The target was a DUF5069 domain-containing protein.

Target sequence: MIPCNVAGPLGVLHLPRLWLKVSLESVGKLAAGYPGIGKGFDQIVIDALGLNADAIRAFVKEKHPTYAEFETWVQAQPGVKLDRANIYKLNSIVLGYHHSDEVRKNILAAAGYPDTGTVTGAAVELNALDDWASFHAAVLK

Starting minibinder sequence: NELLEDFKEILENRFEGFIKYFDPKDPNTIKLRELYEKAMSSKSFRERLSYVKRIRSYVRVKFAKYPPKINIRNHFLTFLNTLIDYVEEIIAQ

Predicted starting complex, target first:
Amino acid sequence: MIPCNVAGPLGVLHLPRLWLKVSLESVGKLAAGYPGIGKGFDQIVIDALGLNADAIRAFVKEKHPTYAEFETWVQAQPGVKLDRANIYKLNSIVLGYHHSDEVRKNILAAAGYPDTGTVTGAAVELNALDDWASFHAAVLK
Amino acid sequence: NELLEDFKEILENRFEGFIKYFDPKDPNTIKLRELYEKAMSSKSFRERLSYVKRIRSYVRVKFAKYPPKINIRNHFLTFLNTLIDYVEEIIAQ
Repeated sequence: MIPCNVAGPLGVLHLPRLWLKVSLESVGKLAAGYPGIGKGFDQIVIDALGLNADAIRAFVKEKHPTYAEFETWVQAQPGVKLDRANIYKLNSIVLGYHHSDEVRKNILAAAGYPDTGTVTGAAVELNALDDWASFHAAVLK
Repeated sequence: NELLEDFKEILENRFEGFIKYFDPKDPNTIKLRELYEKAMSSKSFRERLSYVKRIRSYVRVKFAKYPPKINIRNHFLTFLNTLIDYVEEIIAQ
């Protein structure tokens, strides 16, 4: 899974992860434990850009776009909000989001990572560890 | 006012998630919280920018002394840089 804090050329954090996740869902390869789009960061990004989750799912299901084609489609959407202030605000929200301490401890335990105060509740940090633990559990364990 | 509330919510969430991993009695923690409180109580985006930049400088210098937490510091600095970019865009409009 692509980390939450990765951007493509458009400069929108999480957008590559959104594309990958909806693409995997469209071909029935999204691993158990990953919610479909329309929740969490996926919906935050969709709403901030003025996009529609159903339209994204339909486009990806029908066309199976490359990431470049997906970014082109996003830029062509009526009413899409790609001004710099909106993108910086969205990226600040993504980088600023924190999980509860309970979620943090559960992710660290599942990943087998010691809770020594070196990993915060920041979603961009925790979700990466969770992705890697999920991959190991589903593929290598 | 809507932009003010957005700024405060974004900063509060990330700052509180950062500072809780440091001793609240440490002089560096105390000073950083003072700067944060001033940023939160600021009345203009120019004042907010000034205090966020001071928070960034303070973290870069004074929080470099916690080696097991260097990653926490670096991620917070990345956040602060992005928040500064946001506030600078608001001021430029």

All structures and binding effects here were predicted by computation, and none was measured in an experiment.

The first mutant changed I10Q in the binder's helix 1, and the predicted call was far worse than the starting design, which served as the reference. Isoleucine had rested against target S92 and I93, whereas with glutamine the binder could not be placed reliably on the target. A flexible, polar amide was probably a poor substitute for a branched hydrocarbon beside I93. The change was dropped.

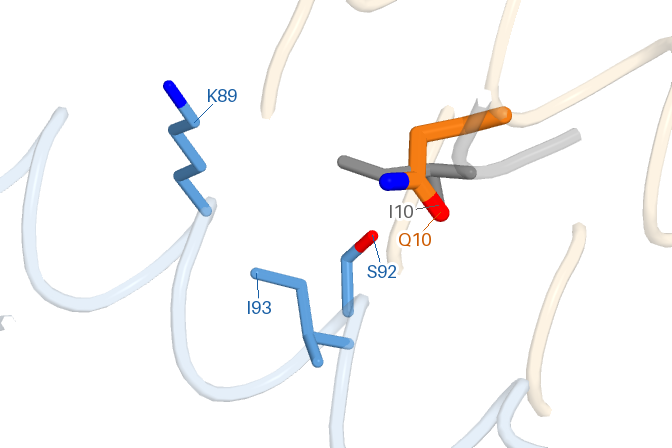
Binder change I10Q with target K89, S92 and I93, showing the old side chain in gray, the new one in orange and the target's residues in blue. Each close-up shows one of several predicted models, with close polar atoms joined by dashes; only those that persist from model to model count as bonds in the text.

For E89D, in binder helix 4, predicted binding was greatly weakened relative to the reference. The glutamate had lain against target R84, A85 and Y88 and formed a salt bridge with R84. Aspartate kept the charge but gave no dependable bound structure. Being one methylene shorter, it may have lacked the reach for the arginine, and E89 stayed.

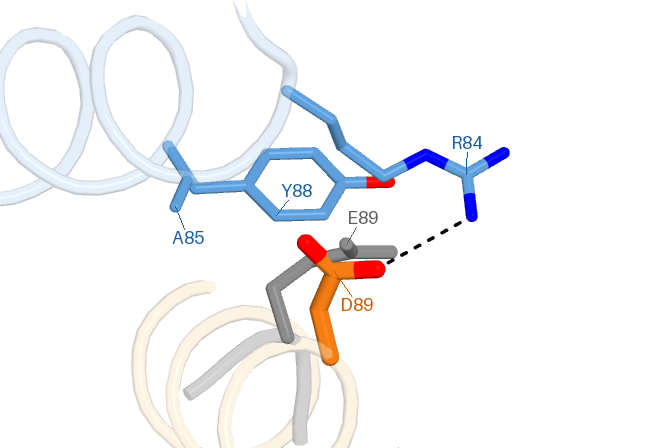
Binder change E89D with target R84, A85 and Y88.

Adding Y86V to helix 4 of the binder was expected to make binding much weaker. The tyrosine had packed against target Y88 and K89, and the valine mutant had no well-defined position on the target. Valine probably could not cover the same surface as an aromatic ring, and its branching near the backbone was also less suited to a helix. Tyrosine was retained.

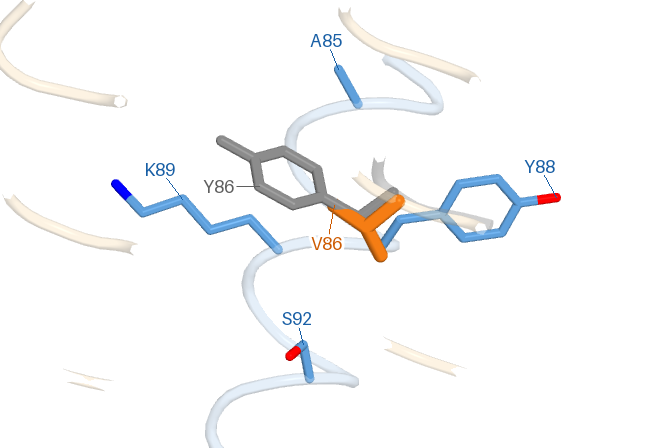
Binder change Y86V with target A85, Y88, K89 and S92.

The binder bearing V52L, in helix 3, outperformed the reference in the predictions. Neither valine nor leucine made lasting contact with the target, and elsewhere binder H75 lost its hydrogen bond to target E125, so the contacts did not explain the gain. Leucine might have suited the helix or the binder's own packing better. This mutant became the reference.

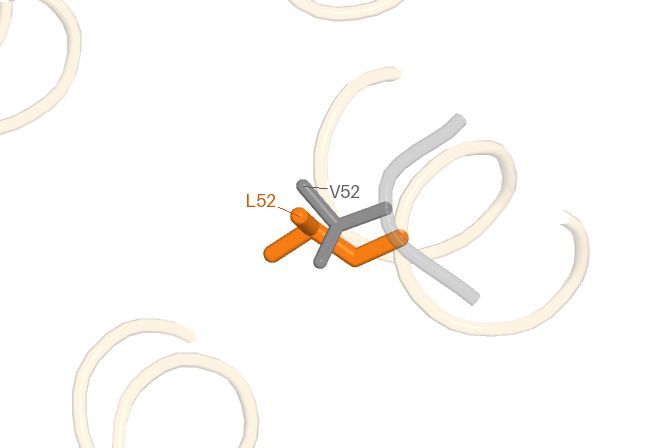
Binder change V52L, with no target residue near enough to be drawn.

With N71E in binder helix 4, the predicted affinity for the target fell. Asparagine had only grazed target E125, and glutamate found no consistent partner. Putting a negative charge near another carboxylate could have caused repulsion, though so faint a contact was thin evidence. The change was not kept.

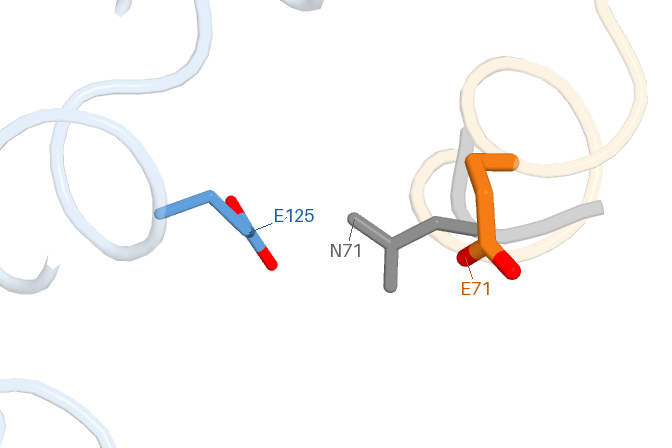
Binder change N71E with target E125.

In the L83G mutant, also in binder helix 4, modelled recognition of the target was far poorer. L83 had hydrogen-bonded through its backbone to target S92, and with glycine no trustworthy complex emerged. Glycine still had the backbone atoms for that bond, so the likelier causes were a floppier helix and the loss of leucine's bulk. Leucine stayed.

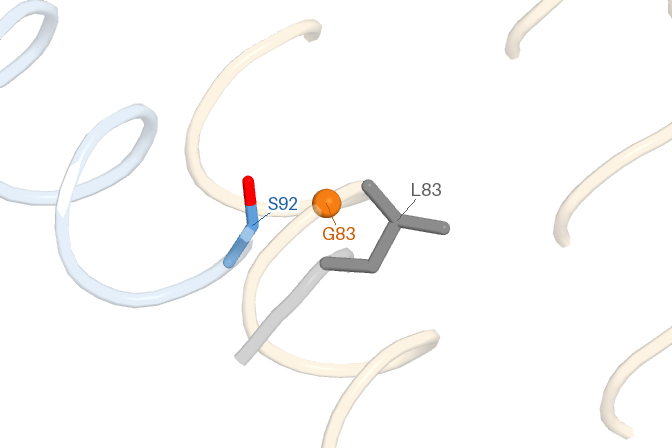
Binder change L83G with target S92.

F79I, one turn earlier in the same helix, drew a computed call of far worse. The phenylalanine had sat against target L95 and G96, while the isoleucine mutant's placement was uncertain. Because G96 had no side chain, it plausibly offered an open patch of backbone that a flat ring covered better than a shorter, branched group. The reference kept F79.

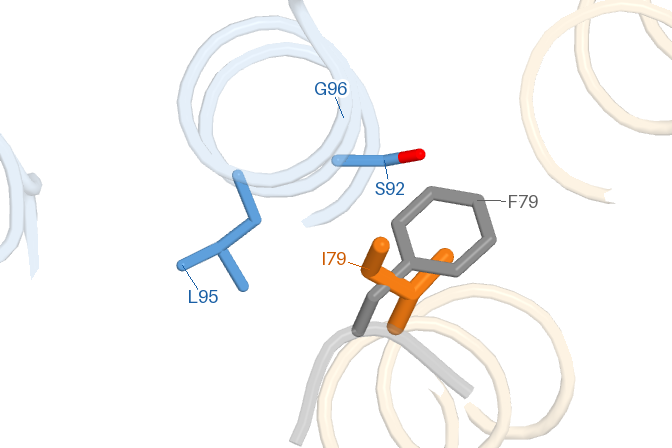
Binder change F79I with target S92, L95 and G96.

For P68E, in the binder loop before helix 4, predicted binding improved relative to the reference. Proline and glutamate both merely brushed target T118, but neighboring binder K69 gained a hydrogen bond to the backbone of target G117. Removing proline's ring may have let the loop settle into a shape that allowed this bond. P68E was carried forward with V52L.

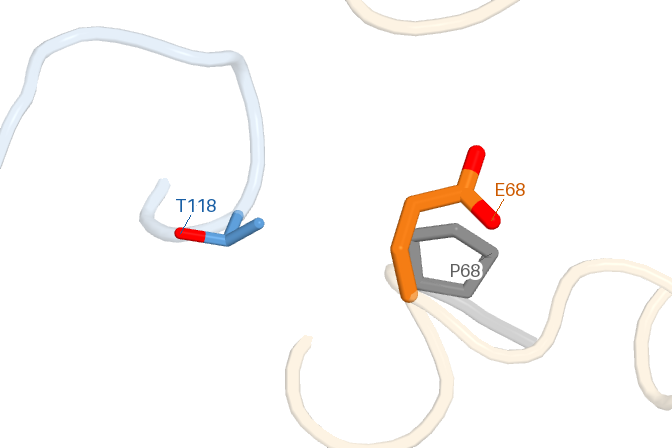
Binder change P68E with target T118.

Adding D85Y to binder helix 4 was predicted to leave binding about the same. Both side chains leaned on target Y88. The position seemed neither to need the negative charge nor to profit from an aromatic ring, and the reference kept aspartate.

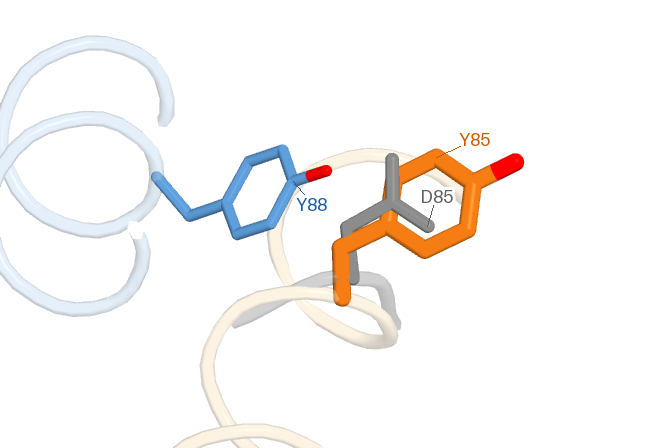
Binder change D85Y with target Y88.

The binder bearing R14G, in helix 1, was computed to outperform the reference. Arginine had hydrogen-bonded to the backbone of target L95, packed against G96 and H98, and formed a salt bridge with E125. Glycine kept only glancing contact with G96 and H98.

The surrounding interface shifted as well. Binder N13 gained a backbone hydrogen bond to target H98, and binder K20 picked up a salt bridge with target D101, as in the starting design, while coming close to the like-charged target R104. Binder Y21 lost its hydrogen bond to target R104 and its packing against T120. One reading was that the bulky arginine, for all its contacts, had kept helix 1 from a more favorable seating. R14G joined the reference.

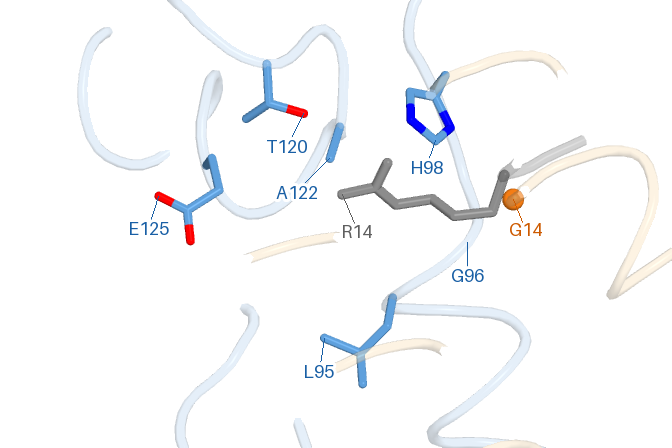
Binder change R14G with target L95, G96, H98, T120, A122 and E125.

With I10D in binder helix 1, the modelled affinity dropped. Aspartate still lay against target S92 and I93 and added a hydrogen bond to S92, while binder F79 and T82 gained packing against target S92 and Y88, respectively. However, binder D6 lost its packing and salt bridge with target K89, and binder N13 lost its bond to target H98. Taken with I10Q, this suggested that the site preferred a nonpolar side chain, perhaps because a polar one had to shed water to fit. Isoleucine stayed.

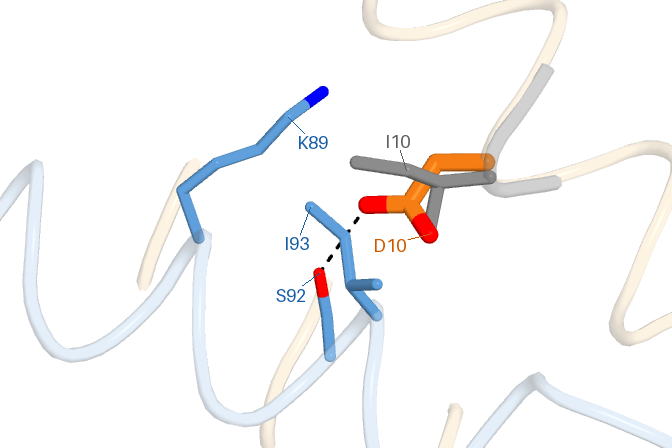
Binder change I10D with target K89, S92 and I93.

In the L83Y mutant, in binder helix 4, predicted recognition was poorer. Tyrosine pressed against target S92, but the backbone hydrogen bonds to that serine from binder positions 82 and 83 both disappeared. New packing of binder I10 against target K89 and of binder F79 against target S92 did not compensate. The larger ring may have nudged the helix out of position, and the change was discarded.

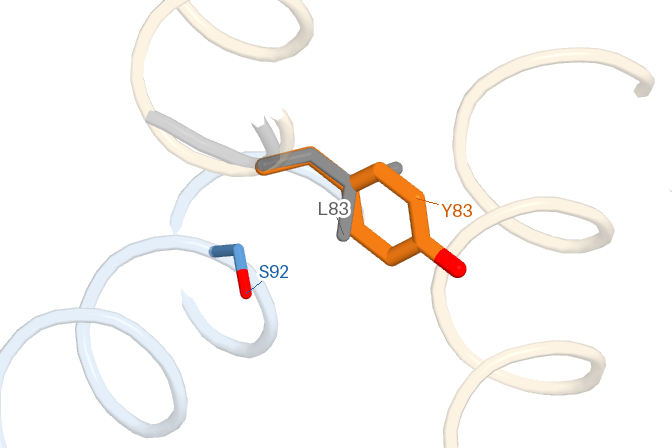
Binder change L83Y with target S92.

For D6N, in binder helix 1, the predicted call was no real difference. Asparagine stayed in contact with target K89 but could not form aspartate's salt bridge. That charge pair apparently contributed little, as is common for salt bridges exposed to water. The reference was left as it was.

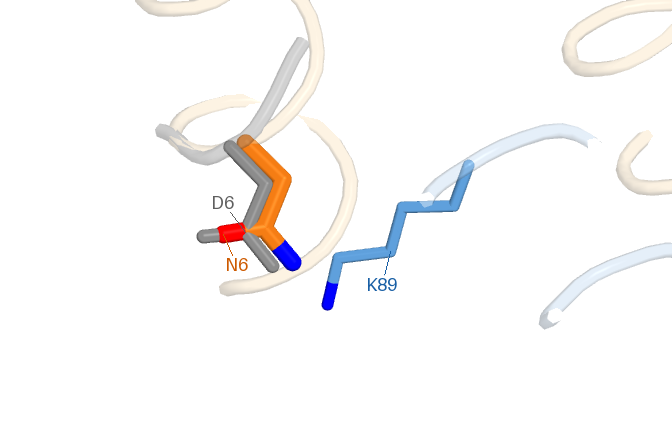
Binder change D6N with target K89.

The change K20N, further along binder helix 1, left computed binding essentially unchanged relative to the reference. Lysine had paired with target D101 while sitting near the positive R104. Asparagine made no persistent contact, and binder Y21 gained a hydrogen bond to the backbone of target V119. The lost attraction may have been offset by the relieved repulsion and the new bond. K20 remained.

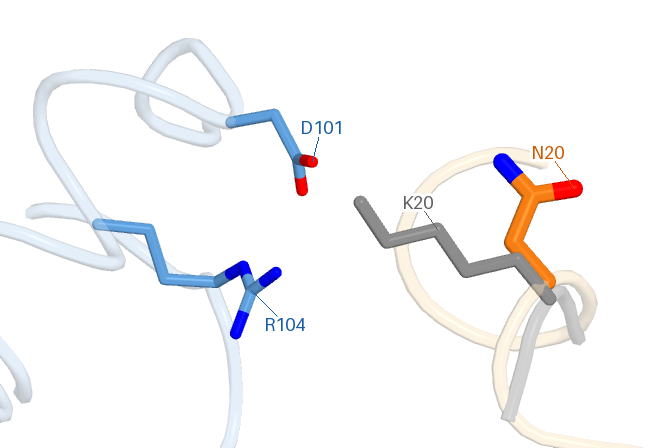
Binder change K20N with target D101 and R104.

Adding N13D to binder helix 1 was expected to make binding no different to speak of. The hydrogen bond to target H98 survived, which made sense for a bond formed by the binder's backbone. The change was not adopted.

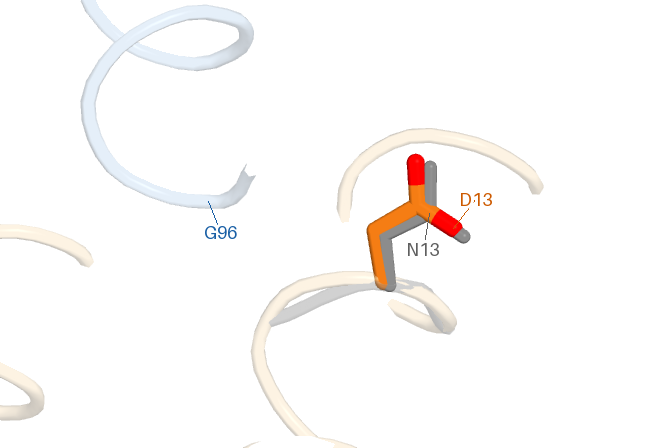
Binder change N13D with target G96.

The binder bearing N13R at that same position performed like the reference in the predictions. The backbone bond to target H98 was gone, and arginine only skimmed target G96 and H98. With neutral, negative and positive side chains all faring alike, neither the charge nor that bond seemed decisive, which also argued against crediting the bond alone for the R14G gain. Asparagine was kept.

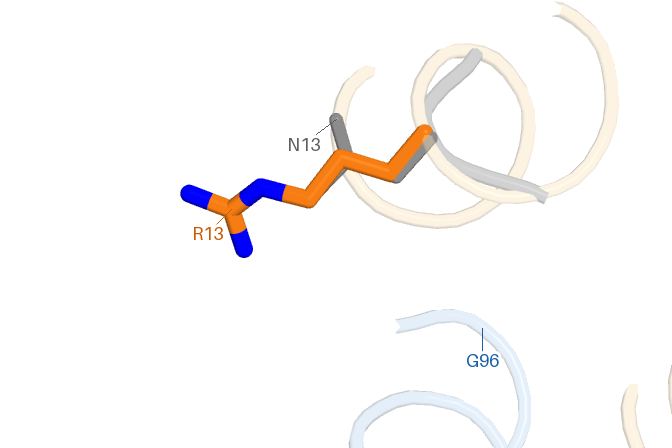
Binder change N13R with target G96.

With L83N in binder helix 4, the predicted affinity fell. Asparagine made a hydrogen bond to target S92 in place of leucine's backbone bond, and binder I10 and T82 gained packing against target K89 and Y88, respectively. Meanwhile binder D6 stopped packing against target K89, and binder K69 and N71 lost their hydrogen bonds to the target backbone at G117 and T120. Since glycine, tyrosine and asparagine all did worse, a medium-sized, helix-favoring hydrophobic residue probably helped hold this part of the binder in place. The change was rejected.

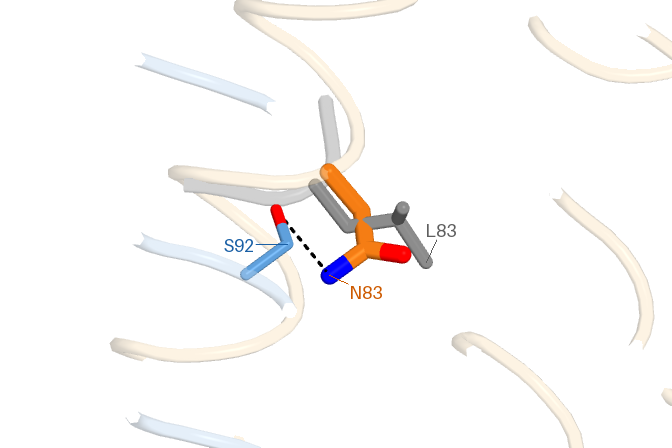
Binder change L83N with target S92.

The best design overall carried R14G, V52L and P68E. It was predicted to bind far better than the starting design, and its interface was modelled with confidence.

Final sequence: NELLEDFKEILENGFEGFIKYFDPKDPNTIKLRELYEKAMSSKSFRERLSYLKRIRSYVRVKFAKYPEKINIRNHFLTFLNTLIDYVEEIIAQ

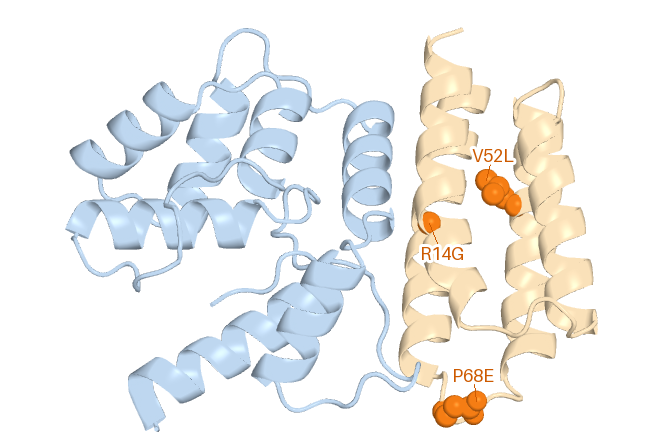
The whole final complex, with the target in pale blue, the binder in pale orange and the changes R14G, V52L and P68E marked by orange spheres.

Taken together, the predictions favored a binder that laid helix 4 along the target helix spanning R84 to G96. On the binder, they favored aromatic rings at F79, against target L95 and G96, and at Y86, against target A85, Y88 and K89. They also preferred a glutamate at binder position 89 long enough to reach target R84, and leucine at 83, where it and binder T82 made backbone hydrogen bonds to target S92. From helix 1, they favored the nonpolar I10 against target S92 and I93.

Around that core, the predictions preferred glycine to arginine at binder position 14, leucine to valine at 52, and glutamate to proline at 68, beside the target's G117 to T120 loop segment. Binder positions 6, 13, 20 and 85 tolerated the substitutions tried, even those that removed a salt bridge. The changes to avoid, by these predictions, were a polar residue at binder position 10, a negative charge at 71, branched aliphatic replacements for the rings at 79 and 86, a shorter acid at 89, and a tiny, polar or bulky aromatic residue at 83.